# Mutating a minibinder against a VapC family toxin

The target is a type II toxin-antitoxin system VapC family toxin from Methanobrevibacter.

Target sequence: MKYFLDTTFIVALFVSNDQWHSQSLKVYNRIKNHELVISNLVIAETVTVLKNKLKTKDISEIYNNLGNIFRVIDDNLIFDEAMDIFTKYDSTISFFDAMYVAVSKKEGINEIVSFDSDFDKIDGIVRVH

Starting binder sequence: MTEEEADERLKGLPFFFGGSPALRRTIFKVYESEFEDMSPEEQEIFLRVMERQYEKYREENGEEDEEAEAFIRRLRRLLRRRR

In silico complex, binder last:
Amino acid sequence: MKYFLDTTFIVALFVSNDQWHSQSLKVYNRIKNHELVISNLVIAETVTVLKNKLKTKDISEIYNNLGNIFRVIDDNLIFDEAMDIFTKYDSTISFFDAMYVAVSKKEGINEIVSFDSDFDKIDGIVRVH
Amino acid sequence: MTEEEADERLKGLPFFFGGSPALRRTIFKVYESEFEDMSPEEQEIFLRVMERQYEKYREENGEEDEEAEAFIRRLRRLLRRRR
């Protein structure tokens, strides 16, 4: 099975004082033997979020290892699909979330691992948390 | 950090020990970086809670995790240097 991991899950894994840290470790244990996928946008958003949470050296360590830990898929050229999703849900999800839905659907991934409940309303997506 | 806060942060670790080497090494390096910035009192709390969670893992699984043990020994060495 394939799982797409969004930024909320990745941040929770690596930030020990994140409210979801312990739950993220439990979820990881449940899914660890499956294909775990992130996109380039998840990497960019993660590094950006972490600047207020961790030292630069720790952010660099995480960045350097994300591709060794997770499969990274390419999400360039997905903007039109993301905009269609954003419009379908009347801007009630962020465009970043619309991108994650679009790339997941393009890759045949139905499971998004996230602590953001906005994914619960998305047709064809099961939120794992 | 209080002992209650450390317990809450680290209560998921028994599900995590014995897991992926790459993820585990990365998380432990971030933990060590945080540990180095703690006061000696906070370091003692963090280490005590970590040891408690590892003991839960051992008891529940009947197994050892050599990387976790090496990490815990490393934290003990860092704390002894502060004393």
């Amino acid at each position: 099975m394939k799982y797409f991991l969004d930024t909320t899950f990745i941040v929770a894994l690596f930030v020990s004082n994140d409210q979801w840290h312990s739950q993220s470790l439990k979820v990881y244990n449940r899914i660890k033997n499956h294909e775990l996928v992130i996109s380039n946008l998840v990497i960019a958003e993660t590094v950006t979020v972490l600047k207020n949470k961790l030292k630069t050296k720790d952010i660099s360590e995480i960045y350097n290892n994300l591709g060794n830990i997770f499969r990274v898929i390419d999400d360039n050229l997905i903007f039109d699909e993301a905009m269609d999703i954003f419009t379908k849900y009347d801007s009630t999800i962020s465009f970043f979330d619309a991108m994650y839905v679009a790339v997941s659907k393009k890759e045949g991934i139905n499971e998004i691992v996230s602590f953001d409940s906005d994914f619960d309303k998305i047709d064809g997506i099961v939120r794992v948390h | 950090m209080t002992e209650e806060e450390a317990d809450e942060r680290l209560k998921g670790l028994p599900f995590f020990f014995g897991g992926s080497p790459a993820l585990r090494r990365t998380i432990f390096k971030v933990y060590e970086s945080e540990f180095e910035d703690m006061s000696p009192e906070e370091q003692e709390i963090f280490l005590r809670v970590m040891e408690r969670q590892y003991e839960k893992y051992r008891e529940e699984n009947g197994e050892e995790d050599e990387e976790a043990e090496a990490f815990i020994r490393r934290l003990r060495r860092l704390l002894r240097r502060r004393r």

All structures and outcomes here come from computation, not from measurements of binding.

## R to I at position 9, G to A at position 12

In the starting design, our incumbent, binder R9 rests against target S16 and N17. Both R9 and G12 make backbone hydrogen bonds with target S22. Do these mutations cost any binding?

No, predicted binding holds, and the incumbent stays. Binder I9 keeps only target S16, while A12 meets target S22, L25 and K26. The added packing may offset the lost bonds.

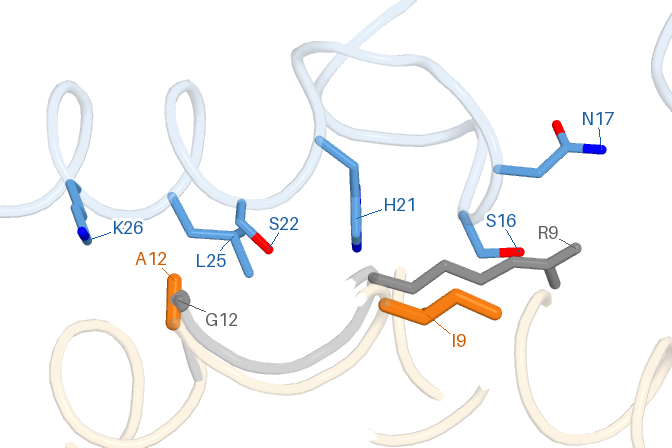
R to I at position 9 and G to A at position 12 near target S16, N17, S22, L25 and K26, with old side chains gray, new ones orange and target residues blue. Throughout, dashed lines are the polar contacts of just the one model drawn; a bond that most other predictions lack is treated as absent in the text.

## E to T at position 8, T to K at position 26

Binder E8 makes a backbone hydrogen bond with target S22, and T26 sits against target F14 and I62. Which binds more tightly, candidate or incumbent?

The incumbent, by a wide predicted margin. The candidate cannot be placed reliably. A long, charged lysine may fit poorly on this hydrophobic patch, though either mutation could be responsible.

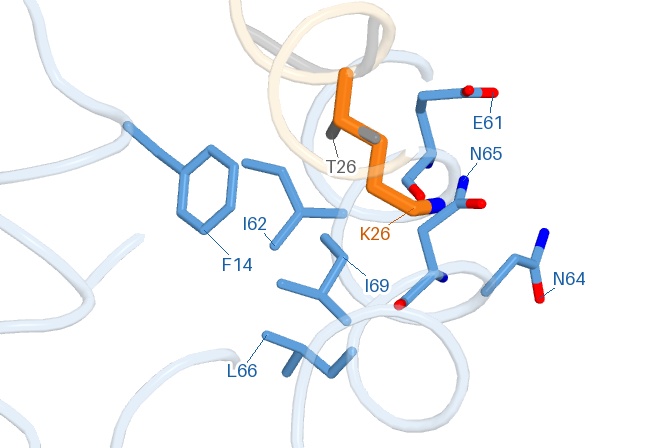
T to K at position 26, overlaid on the incumbent's pose near target F14, E61 and I62.

## Y to K at position 31, D to N at position 37

Binder Y31 lies against target S16 and H21, hydrogen-bonding to the latter, and D37 forms a salt bridge with target K55. Is this pair likely to hurt the interaction?

Yes, it is predicted to hurt badly. Binder K31 hydrogen-bonds to target S16 and H21, and N37 to target K55, but several backbone bonds to target S22 vanish. Hydrogen bonds alone probably cannot replace ring packing and a charge pair.

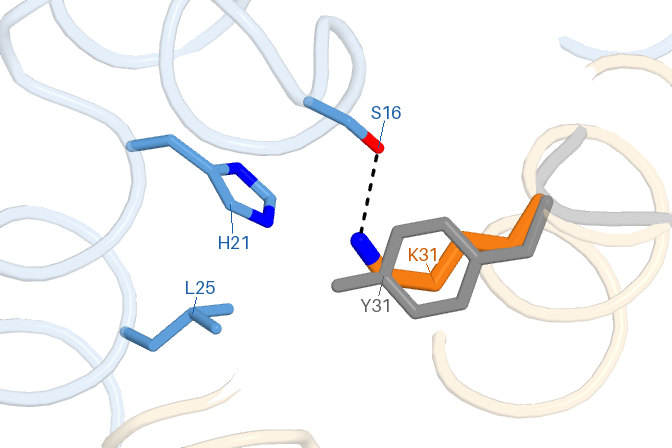
Y to K at position 31 beside target S16, H21 and L25.

## E to L at position 8, S to K at position 20, T to A at position 26

Binder E8 bonds to target S22, S20 touches target Y28, and T26 meets target F14 and I62. Is binding impaired?

No, it is predicted to be preserved, and the incumbent remains. Binder L8 keeps the backbone bond, K20 only grazes the target, and A26 still reaches target F14. A small residue seems sufficient at position 26.

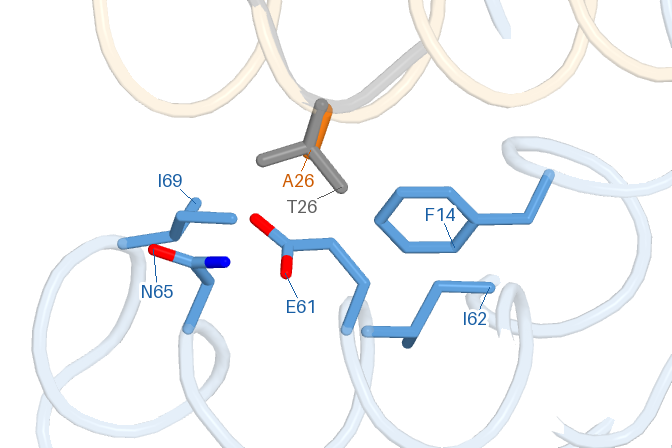
T to A at position 26 near target F14 and I62.

## F to N at position 15, I to V at position 27

Binder F15 leans on target K26, and I27 on target F14. What happens to binding with both replaced?

Predicted binding stays level, so neither mutation is kept. Binder N15 touches target K26 and N29, and V27 retains target F14, suggesting that both sites tolerate smaller side chains.

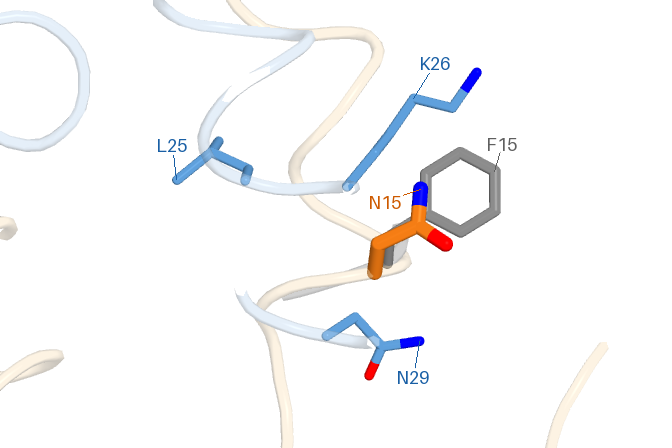
F to N at position 15 near target L25, K26 and N29.

## R to Y at position 9, S to A at position 33, E to R at position 34

Binder R9 contacts target S16, N17 and S22, while S33 and E34 hydrogen-bond to target D58 and S16, respectively. Does changing them cost anything?

Yes, predicted binding falls sharply, and no dependable pose emerges. Alanine cannot make serine's side-chain bond, and arginine reverses a charge, but the individual effects cannot be separated.

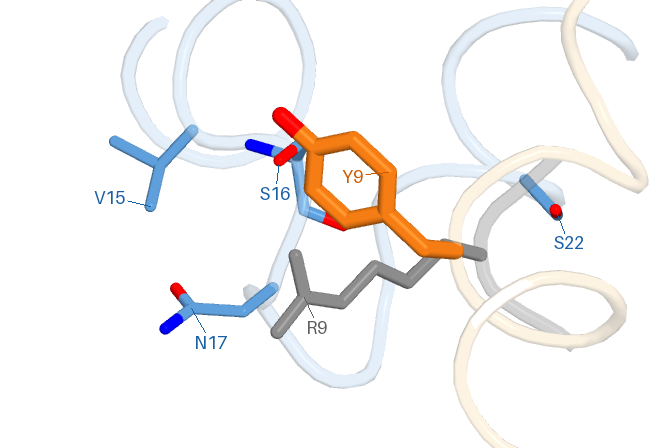
R to Y at position 9, overlaid on the incumbent's pose near target S16, N17 and S22.

## F to L at position 16, Y to D at position 31

Binder F16 covers target L25 and Y28, and Y31 engages target S16 and H21. Does the candidate or the incumbent bind more tightly?

The incumbent is predicted to. Binder L16 only brushes target Y28, and D31 hardly reaches target S16. This second setback involving Y31 hints that its ring matters.

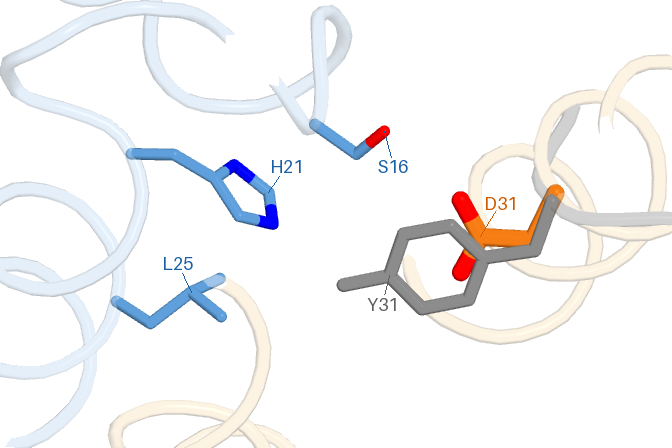
Y to D at position 31 near target S16, H21 and L25.

## F to Y at position 15, A to I at position 22, A to K at position 70

Binder F15 touches target K26, A22 just grazes target I69, and A70 has no lasting target contact. Are these mutations likely to hurt?

No, they are predicted to help, and the candidate becomes the incumbent. Binder Y15 adds target N29, I22 nestles against target N65, N68 and I69, and K70 makes no stable contact. Broader packing plausibly explains the gain.

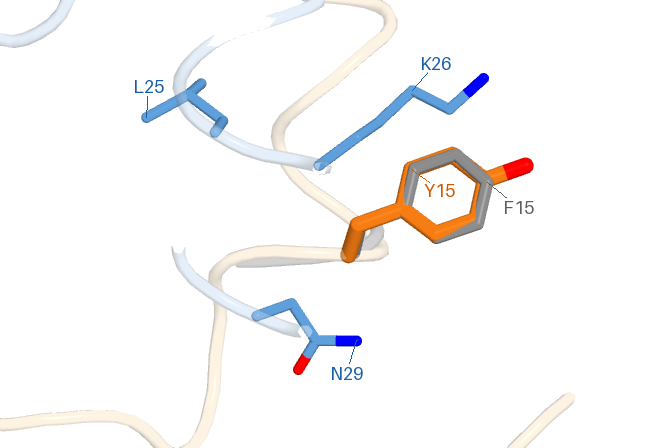
F to Y at position 15 beside target L25, K26 and N29.

## G to H at position 12, G to E at position 18, T to I at position 26

Binder G12 bonds to target S22, G18 skims target K32, and T26 rests on target F14 and I62. Do the replacements impair binding?

Yes, modelled binding weakens. Binder H12 adds packing on target S22 and K26, E18 remains peripheral, and I26 meets target F14, E61 and N65. However, binder V30 loses target I62, and E36 loses its salt bridge to target K57. Extra bulk may displace neighboring contacts.

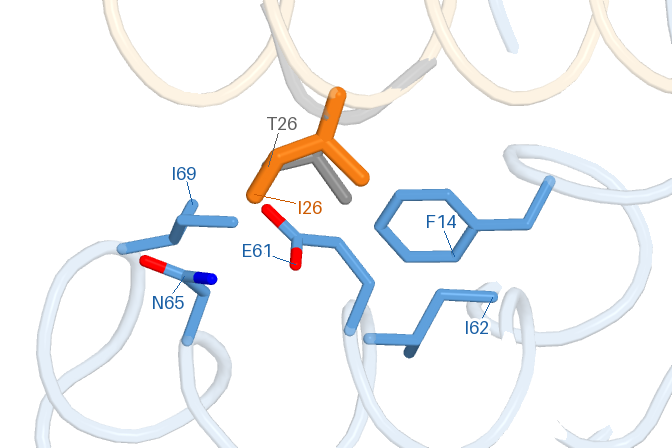
T to I at position 26 among target F14, E61, I62 and N65.

## D to E at position 7, S to E at position 20, E to V at position 34

Binder D7 has no persistent target contact, S20 now only brushes target Y28, and E34 hydrogen-bonds to target S16. How does binding respond?

Predicted binding improves, and all three mutations join the incumbent. None of the new side chains makes much contact, but binder R9 gains hydrogen bonds to the backbone of target N17 and D18. The benefit may be indirect.

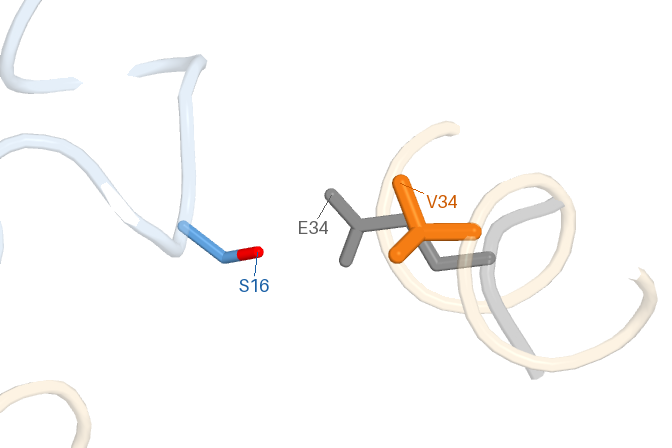
E to V at position 34 near target S16.

## R to L at position 9, G to A at position 12, I to A at position 72

Binder R9 holds the backbone of target N17 and D18, G12 bonds to target S22, and I72 has no regular target contact. Is there a cost to binding?

Yes, a large predicted one. Binder L9 touches only target S16, while A12 meets target S22, L25 and K26. Similar mutations at positions 9 and 12 were tolerated earlier, so the loss may reflect R9's newer role, or A72 loosening the binder's fold.

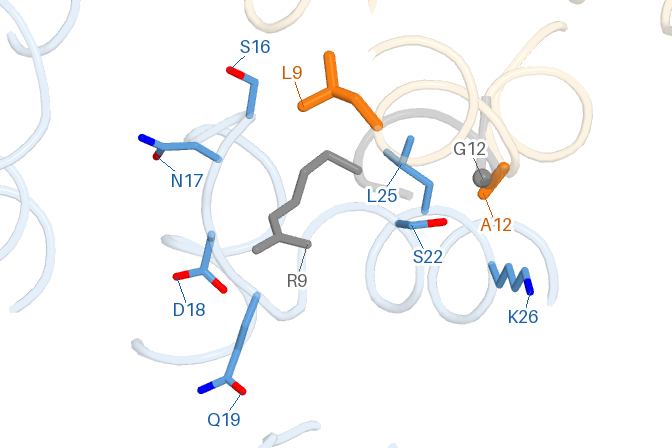
R to L at position 9 and G to A at position 12 near target S16, N17, D18, S22, L25 and K26.

## E to L at position 8, F to M at position 16, D to S at position 37

Binder E8 now scarcely touches target S22, F16 covers target L25 and Y28, and D37 pairs with target K55. Which binds better, candidate or incumbent?

Predictions favor the incumbent. Binder L8 makes a backbone bond with target S22, M16 keeps only target L25, and S37 hardly reaches target K55. The missing salt bridge is a plausible cause.

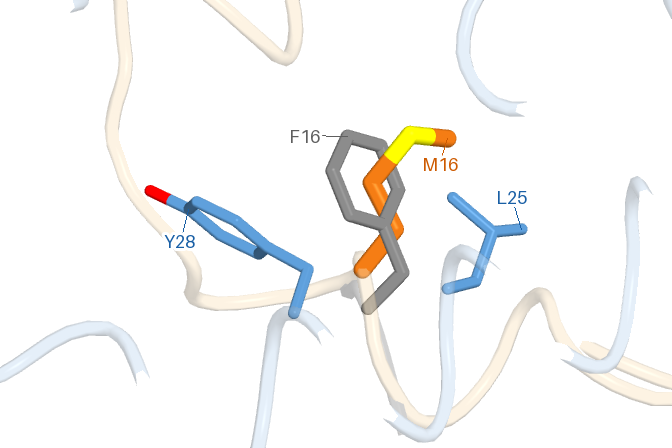
F to M at position 16 near target L25 and Y28.

## G to P at position 12, L to M at position 13, Y to P at position 31

Binder G12 bonds to target S22, L13 touches target L25, and Y31 meets target S16 and H21. Is the interaction likely to suffer?

Yes, severely, according to the prediction, which finds no convincing pose. Proline lacks a backbone NH and could distort both contacting helices.

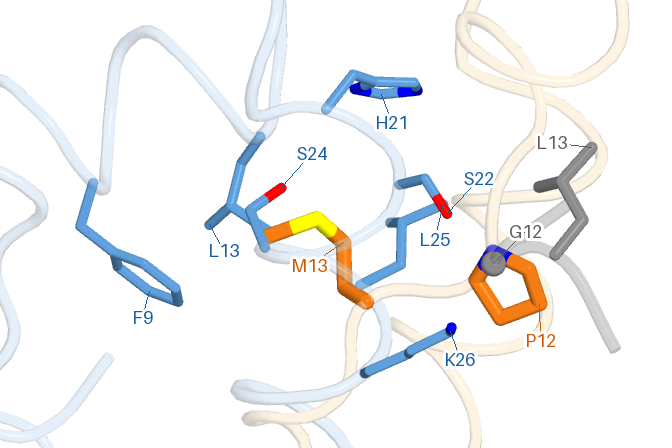
L to M at position 13 and G to P at position 12, overlaid on the incumbent's pose near target H21, S22, L25 and K26.

## F to L at position 16, D to S at position 65

Binder F16 lies against target L25 and Y28, while D65, in a loop, has no sustained target contact. Is binding impaired here?

Not at all: predicted binding is enhanced, making this the incumbent. Binder L16 keeps target L25, and S65 still lacks steady contact. Binder R9, K11 and Y15 pick up target Q19, S22 and L25, respectively, perhaps because their helix settles differently. Leucine's acceptance here casts further suspicion on D31 in the earlier pairing.

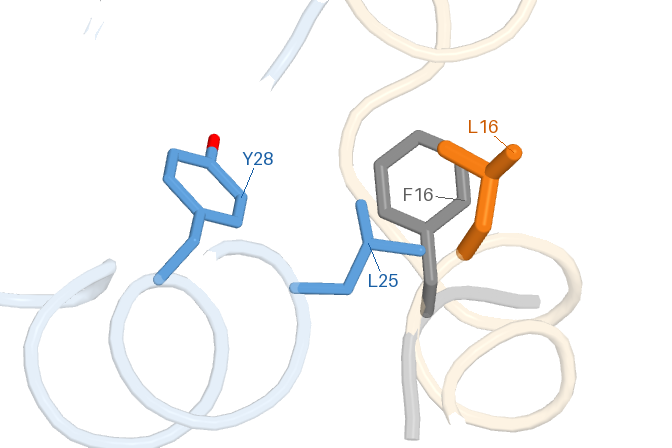
F to L at position 16 near target L25 and Y28.

## R to Q at position 9, P to I at position 40

Binder R9 bonds to the backbone of target N17 and D18 and touches target Q19, while P40 makes no consistent target contact. What becomes of binding?

It is predicted to stay level, leaving the incumbent in place. Binder Q9 rests on target N17, and I40 gains no steady partner. New backbone bonds between target S22 and binder E8, Q9 and K11 may compensate for arginine's lost bonds.

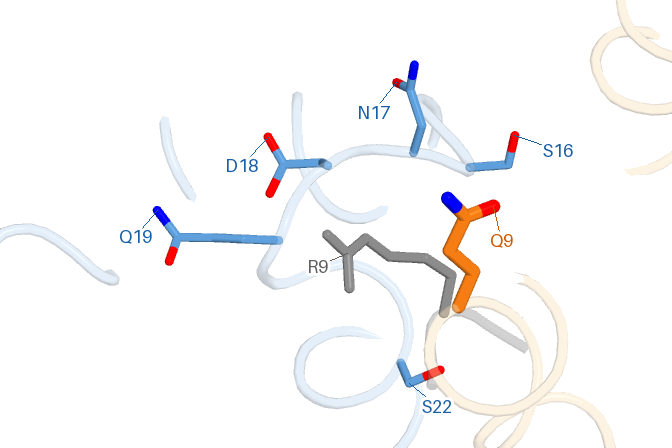
R to Q at position 9 near target N17, D18, Q19 and S22.

## K to L at position 11, V to F at position 30

Binder K11 touches target S22, and V30 fits against target L54 and I62. Do these mutations cost any binding?

Yes, predicted binding drops steeply. Binder L11 makes a backbone bond with target S22, and F30 meets target F14, L54 and D58 but loses I62. Binder R9 also releases target N17's backbone, D18 and Q19. The ring may be too large, although it is not tested alone.

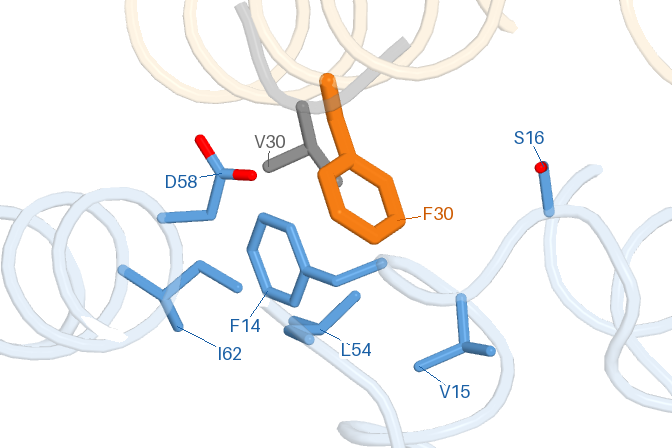
V to F at position 30 among target F14, L54, D58 and I62.

## The final design

The best design is the incumbent carrying binder E7, Y15, L16, E20, I22, V34, S65 and K70. It is predicted to bind far better than the start, with a confidently modelled interface.

Final binder sequence: MTEEEAEERLKGLPYLFGGEPILRRTIFKVYESVFEDMSPEEQEIFLRVMERQYEKYREENGEESEEAEKFIRRLRRLLRRRR

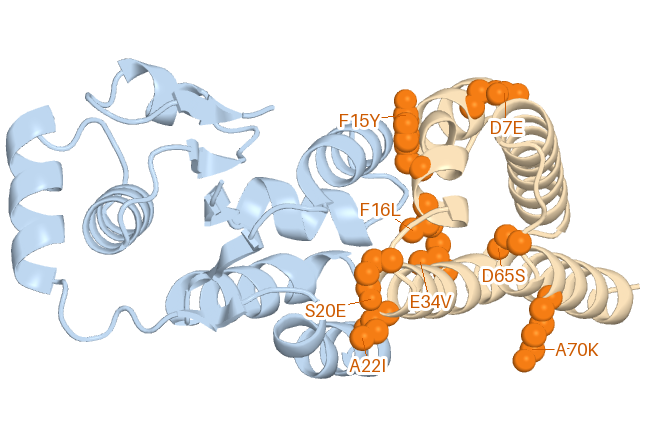
The final complex, with the target pale blue, the binder pale orange and side chains that differ from the start as orange spheres.

## What this target wants

The predictions favor a compact, largely hydrophobic face on the binder's second helix. Binder I22 and L23 cover target I69, while L23, a small residue at position 26, and isoleucine or valine at 27 meet target F14. Binder V30 fits target L54 and I62, and Y31 offers target H21 both a ring and a hydrogen bond. Around these, binder K29, S33 and D37 complement target E61, D58 and K55, respectively.

On the first helix, the favored arrangement has arginine or glutamine at position 9 beside target N17, a small residue at 12 beside target S22, and Y15 and L16 over target L25.

Predictions disfavor candidates with prolines in these helices, bulky residues at positions 26 or 30, or replacements for binder Y31 or D37. Because every candidate combines mutations, these preferences remain inferences.